The target is a cytosolic protein from Pedobacter, and the sequence used may be a single domain of it. The binder is a 71-residue helical minibinder. All structures and binding outcomes here come from computational prediction, and none has been tested experimentally.

Target sequence: MGEYQADQFMASKGYTKLNHNGELIDPLTKAKGKGIDGIWHDPGPPPKYIISETKYGSSKLGKEQLTGDWINKNLDSAISDEKHLDAIQKALDKGTLEKQLLRVDDKGKVITEIITKK

Starting binder sequence: SDADFEAQRIELAKDPANVPLLIRLNNIIAQTSDERLKNKGRRQAYYFLRQGKYDKADEFLDEFAAEVAAA

Predicted complex (target, then binder):
């Protein structure tokens, strides 16, 4: 549901995918994941972590999606690397974790929205 | 790191409202030798305690206890 285009868009910005063992979505494989769609590292400077959720067309974020509580509950199952987990948790605690909605239209164009909900 | 989590526990323990939940977390963690699982419990519980979200911390600890027991 647009997750291939969103992954390609984020990779094109130079971000490294940290979830799904760093594997970008295969264009022939339907996304099976529950939880967080994308976790990315921007090397910077300054370096930062980005949590992303992909929506196709007019679909809306769920009430809990991209809240701090939702990220806290879903982070450990998404990443195996303890150093990344600790760094992302610290960013969440400090309010420096960037949260993005990636909206994909029917032509594959990706538009980002910064999400500020807690 | 272990030192970073211990510093967080010490800071959280200054608030008496956190202490019963910190004790509960430690009791659950003591039932596993899986360091990744211990750290999961610490990360998620400390987040809720820092925010004063005690009902959510209790709910998480119920789920975490079941996860540790099943592991």

The site is mostly helical. It carries acidic residues (D69, D76, E82, D86, D93), basic K73 and K90, polar N72, S80 and Q89, and nonpolar G68, L85 and L92. Below, residues numbered 68 or higher are the target's, and lower numbers are the binder's. Each variant is built on and compared with the template, the best design so far.

## Variant 1

Q44R, in helix 3 of the binder, is predicted to be damaging. Q44 rests against target N72 and hydrogen-bonds to it through its own backbone. Arginine stays against N72 but bonds to that residue's backbone instead. Its charge finds no acidic partner in this model, though the contacts do not clearly explain the decline.

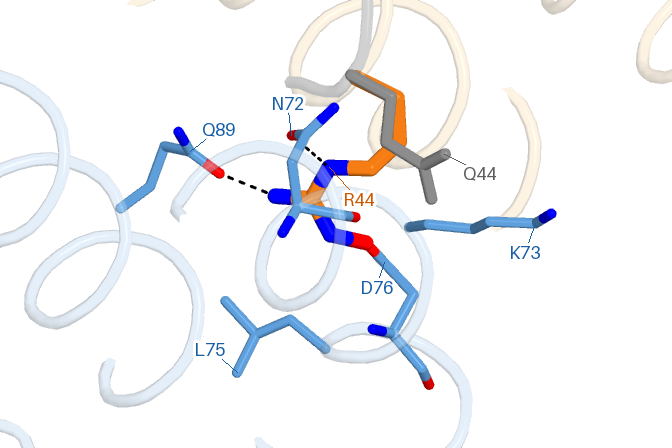
Q44R near target N72, K73 and D76, with the old side chain in gray, the new one in orange and target residues in blue. Dashes in these pictures mark polar contacts in a single prediction; the text follows the consensus of the predictions, so the two can differ.

## Variant 2

K40H+R43Y is predicted to be severely damaging, and no reliable binding pose emerges. In the template's helix 3, K40 lies against target D76, while R43 forms salt bridges with D76, E82 and D86 and packs against L85 and Q89. Tyrosine is uncharged and histidine mostly so. Removing positive charge from this acidic patch is a likely cause.

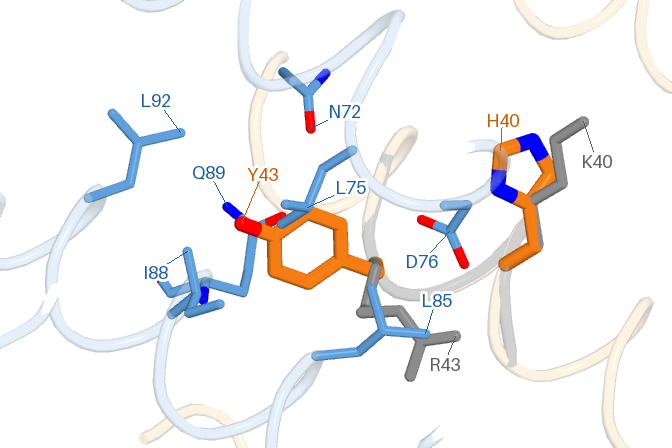
K40H+R43Y, superposed on the template's pose, near target D76, L85 and Q89.

## Variant 3

N39S+K40P+R43I+Q44N is also predicted to be very damaging, leaving the binder's placement uncertain. The changes replace the side chains that hydrogen-bond to target E82 (N39), meet D76 (K40), bridge the acidic patch (R43) and contact N72 (Q44). Proline may also distort helix 3. No single change can be blamed.

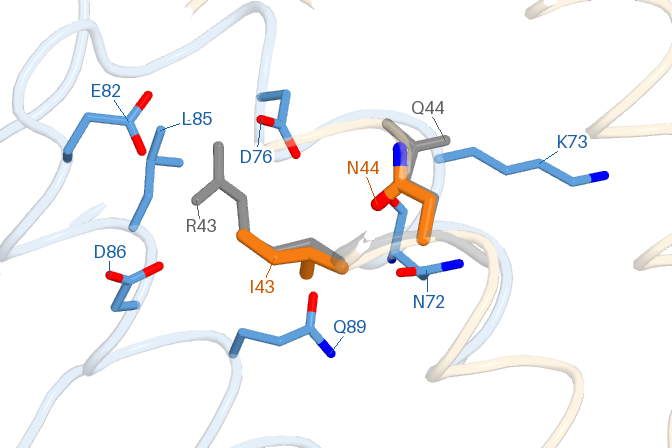
R43I and Q44N, superposed on the template's pose, near target N72, D76, E82 and D86.

## Variant 4

S1N, at the binder's N-terminus, is predicted to be tolerated, with essentially no effect. The backbone hydrogen bond from S1 to target D86 gives way to one from the asparagine side chain, apparently an even exchange. The starting design remains the template.

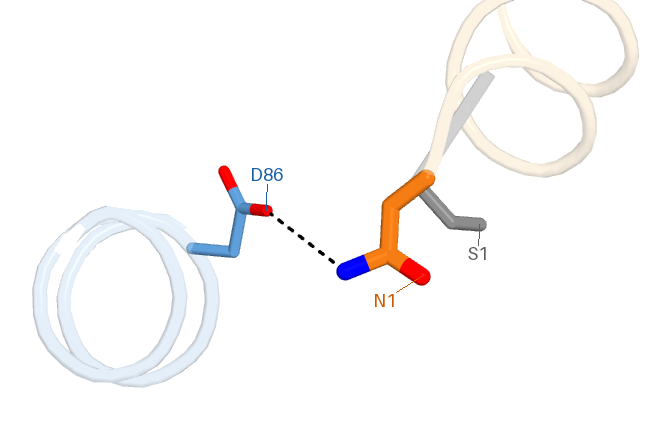
S1N beside target D86.

## Variant 5

S1N+E35P+R36K+F48W is predicted to be advantageous and becomes the template. In helix 3, W48 keeps the packing of F48 against target D69 and K73 and extends it to N72. K36 still contacts E82 and bonds to the S80 backbone, but lacks the E82 salt bridge and the D76 and I79 backbone bonds of R36. N1 retains the backbone bond to D86, and position 35 has no lasting contact before or after. K56, in helix 4, loses its D69 salt bridge and sits near the like-charged K73.

The broader tryptophan ring may contribute, as may proline near the start of helix 3, where it is easily accommodated. Neither is tested alone.

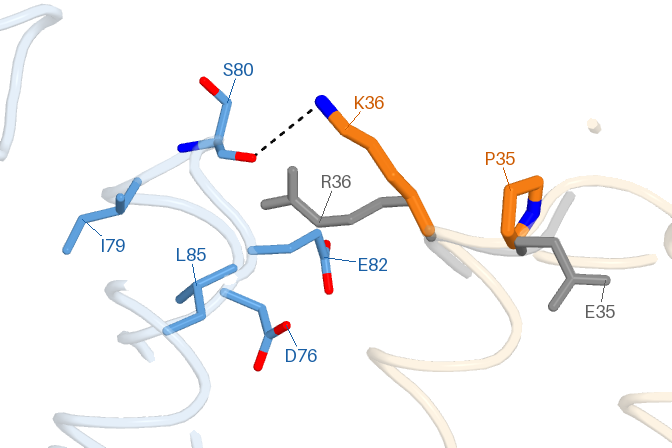
R36K and E35P near target D76, S80 and E82.

## Variant 6

For K36R+Q44R, the predicted effect is damaging. The restored R36 only grazes target E82 and lacks the S80 backbone bond of K36. R44 adds hydrogen bonds to N72 and Q89 and a salt bridge with D76. These additions bring no net gain, consistent with the decline seen for Q44R alone.

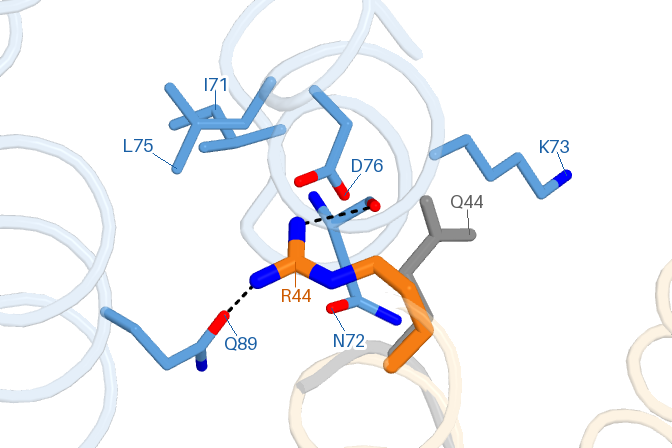
Q44R near target N72, D76 and Q89.

## Variant 7

On its own, R43Y is predicted to be severely damaging, with no dependable pose. The change at position 43 is therefore enough for a loss like that of variant 2. An aromatic ring could pack against target L85, but it cannot replace the salt bridges to D76, E82 and D86.

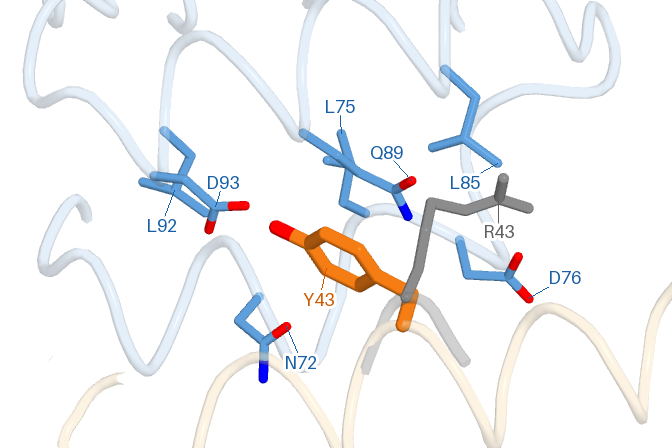
R43Y near target D76, L85 and Q89.

## Variant 8

Q51E, at the end of helix 3, is predicted to be advantageous and is carried forward. Neither residue makes a persistent contact with the target, so the contacts do not explain the gain. An effect within the binder, which has basic residues nearby, is possible.

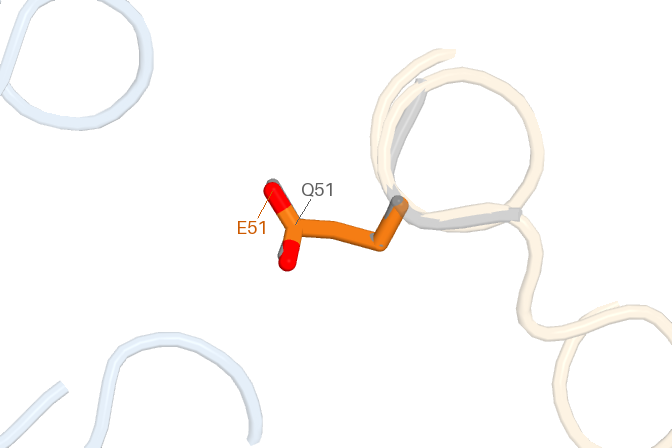
Q51E, with no target residue close enough to be drawn.

## Variant 9

R43L+Q44L+K53R+K56R is predicted to be highly damaging, and the model cannot place the binder with confidence. Leucine can supply neither the salt bridges of R43 nor the side-chain hydrogen bond that Q44 makes to target D76 in this template. The other changes preserve charge at K53, a loop residue paired with D69, and at K56, near K73. Given variant 7, losing R43 is probably sufficient.

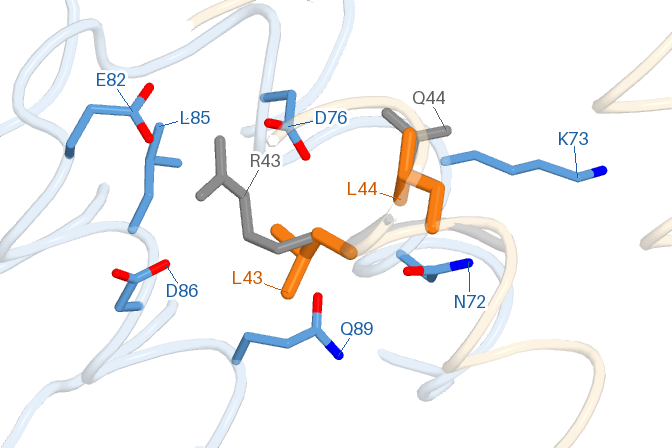
R43L and Q44L, superposed on the template's pose, near target N72, D76, E82 and D86.

## Variant 10

F5H+N39K+Y47T+K53R is predicted to be very damaging, again without a reliable pose. In the template's helix 3, Y47 packs against target G68, D69, N72 and L92, and hydrogen-bonds to the G68 and D69 backbones and the D69 side chain. Threonine is probably too short to do this. The E82 bond of N39, the D69 salt bridge of K53 and the marginal D86 contact of F5 are also at stake, so the cause is not isolated.

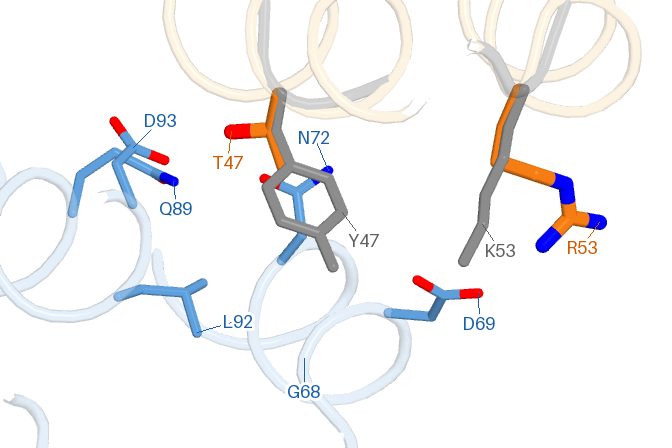
Y47T and K53R, superposed on the template's pose, near target G68, D69, N72 and L92.

## Variant 11

The predicted effect of N26T+D58R is advantageous, and this variant becomes the template. The positions lie in helices 2 and 4, and neither steadily contacts the target before or after. K36 regains a hydrogen bond to the target's S80 backbone. A more positive binder may suit the acidic site, but the two changes are not tested separately.

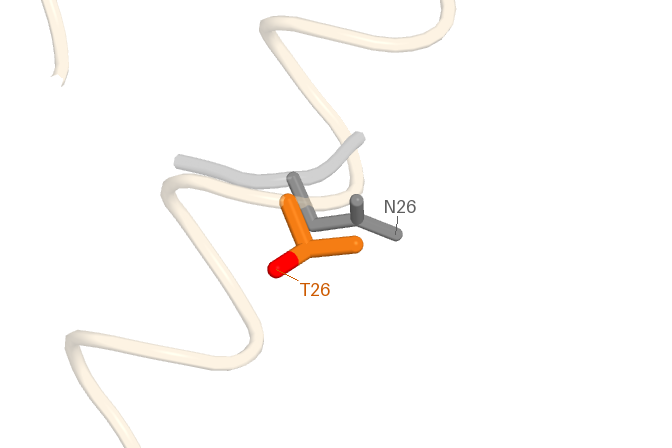
N26T, with no target residue close enough to be drawn.

## Variant 12

K53Y, in the loop after helix 3, is predicted to be strongly damaging. K53 packs against target D69 and forms a salt bridge with it, whereas tyrosine makes only glancing contact. K56 picks up a salt bridge with D69, but Y47 loses its bonds to the G68 and D69 backbones and K36 its bond to S80. The lysine thus appears to help seat the whole helix.

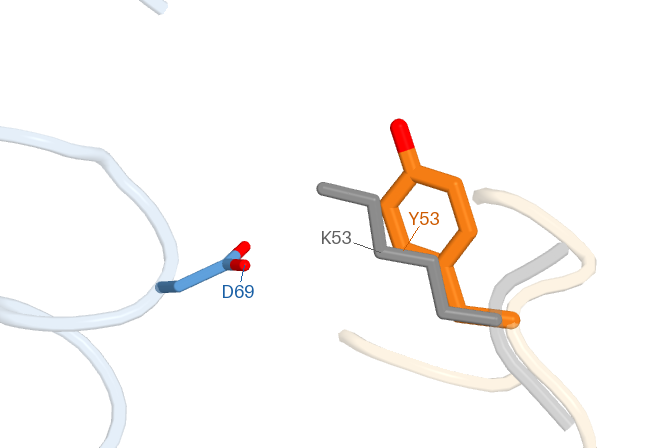
K53Y beside target D69.

## Variant 13

D4E+F5E+K53R+A66R is predicted to be damaging. E4, in helix 1, keeps the salt bridge to target K90, and R53 keeps the one to D69, though without the lysine's packing. E5 loses the faint contact of F5 with D86, position 66 makes no stable contact, and the backbone bond from Q44 to N72 disappears. Conserved charge pairs evidently do not guarantee an equal fit, but the responsible change is unclear.

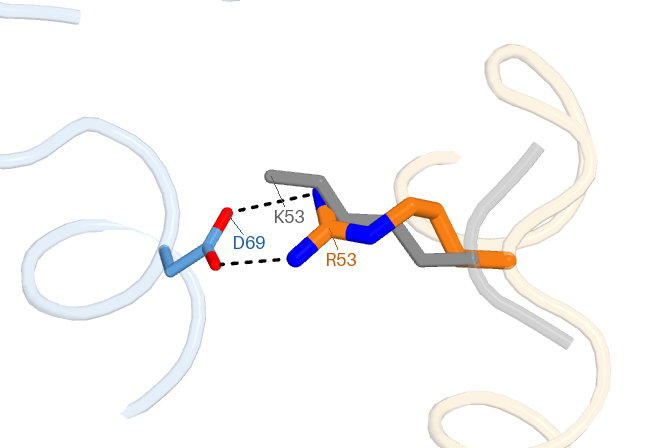
K53R beside target D69.

## Variant 14

With D4E+F5A+N39S+R50H, the prediction is for a severely damaging effect. E4 again pairs with target K90, and A5 loses the slight contact with D86. In helix 3, S39 gives up the hydrogen bond to E82, and H50 gives up the packing and salt bridge with D93. Both shorter side chains only brush their former partners, a plausible source of the loss.

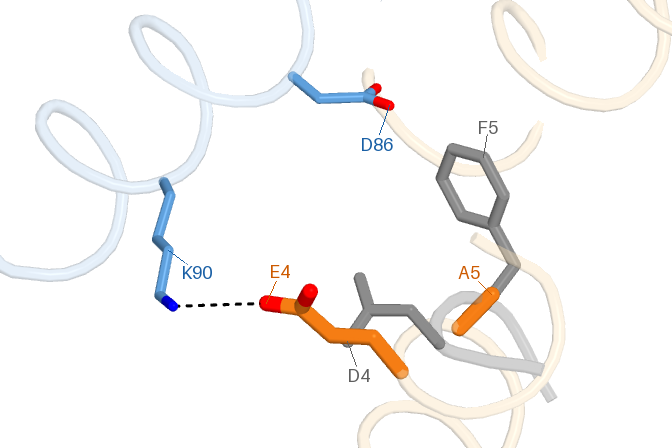
D4E and F5A near target D86 and K90.

## Variant 15

Y47K is predicted to be highly damaging and yields no trustworthy pose. Lysine could in principle pair with target D69, but it lacks the ring that packs against G68, N72 and L92 and the hydroxyl available for hydrogen bonding. Together with variant 10, this suggests that shape matters more here than positive charge.

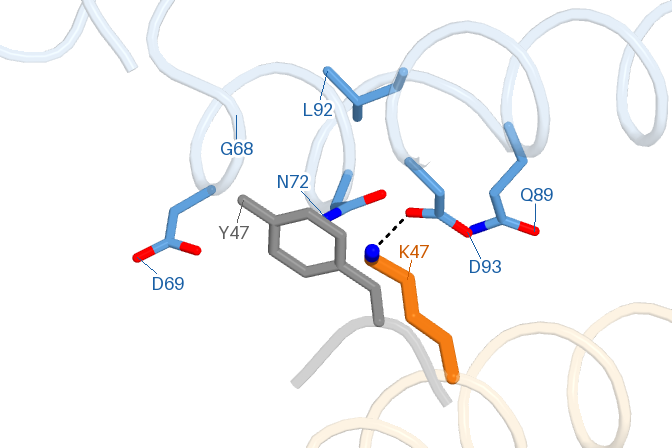
Y47K near target G68, D69, N72 and L92.

## Variant 16

R43K is predicted to be severely damaging, with the pose again unresolved. Lysine keeps the charge, so charge alone is insufficient. The longer arginine, with its flat guanidinium group, can probably reach target D76, E82 and D86 together in a way that lysine, tyrosine, leucine and isoleucine cannot.

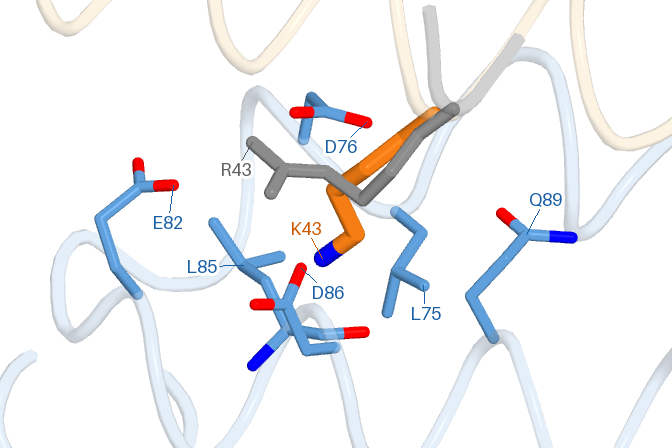
R43K, superposed on the template's pose, near target D76, E82 and D86.

## Variant 17

K36N is predicted to be damaging. Asparagine still packs against target E82 but loses the salt bridge with it and the hydrogen bond to the S80 backbone. Y47 also loses its bond to the G68 backbone. A short, neutral side chain seems less suited to this edge of the acidic patch.

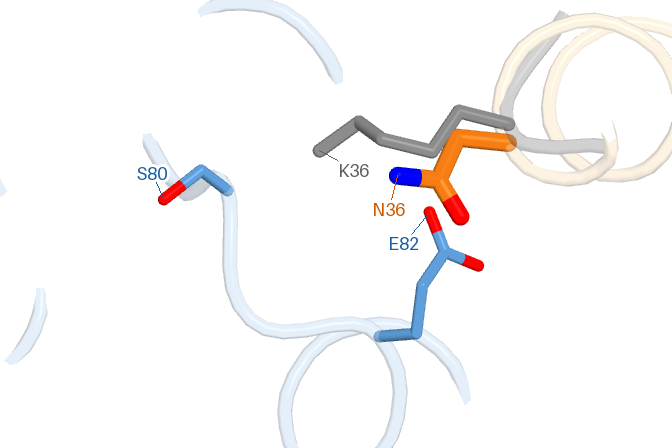
K36N near target S80 and E82.

## Variant 18

D4N+Q44R is predicted to be strongly damaging. Neutral N4 loses the salt bridge with target K90 and makes no lasting contact. R44 adds hydrogen bonds to N72 and Q89 and a salt bridge with D76, and W48 gains packing against N72. The decline exceeds that of Q44R alone, which suggests that the K90 pairing matters, although the templates differ.

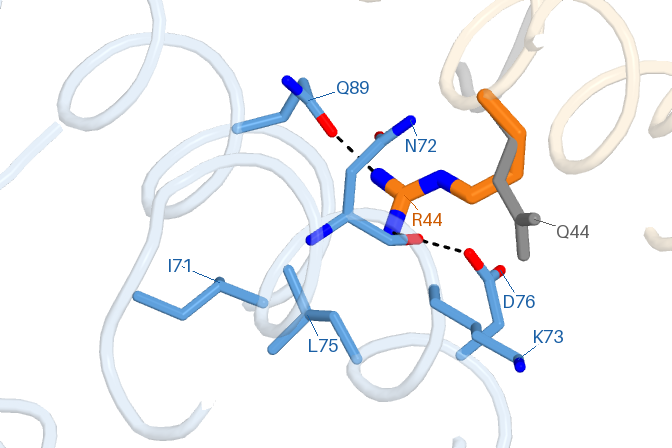
Q44R near target N72, D76 and Q89.

## Final design

The best design is variant 11, which carries S1N+N26T+E35P+R36K+F48W+Q51E+D58R. It is predicted to be much better than the starting binder, and its interface is modelled with confidence.

Final binder sequence: NDADFEAQRIELAKDPANVPLLIRLTNIIAQTSDPKLKNKGRRQAYYWLREGKYDKAREFLDEFAAEVAAA

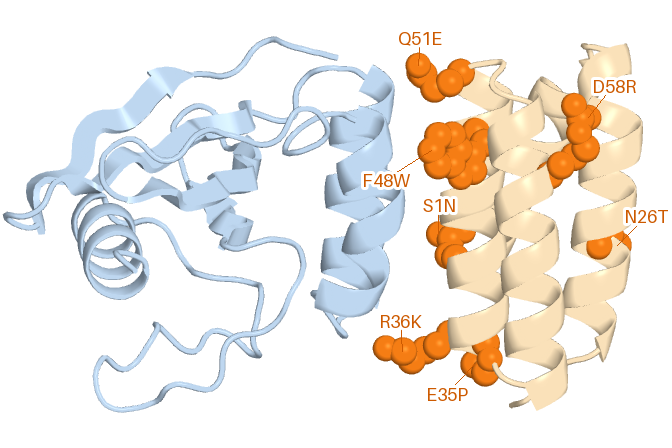
The final complex, with the target in pale blue, the binder in pale orange and side chains that differ from the start as orange spheres.

## What the target favors

The predictions favor a basic face along binder helix 3, built around R43 and Y47. Position 43 calls for arginine to span target D76, E82 and D86, and position 47 for tyrosine to pack and hydrogen-bond around G68, D69, N72 and L92. Lysine is preferred at 53, against D69, and does better than asparagine at 36, against S80 and E82.

Support from variants with several changes is less certain. It points to arginine at 50 for D93, asparagine at 39 for E82, an acidic residue at 4 for K90 and tryptophan at 48 against D69 and K73. K40, against D76, is retained but never tested alone. E51 and the T26 and R58 pair are favored despite making no steady contact.

The predictions argue against replacing R43, even with lysine, removing the ring at 47, or removing the charge at 36 or 53. They also favor glutamine over arginine at 44, even where arginine makes additional contacts.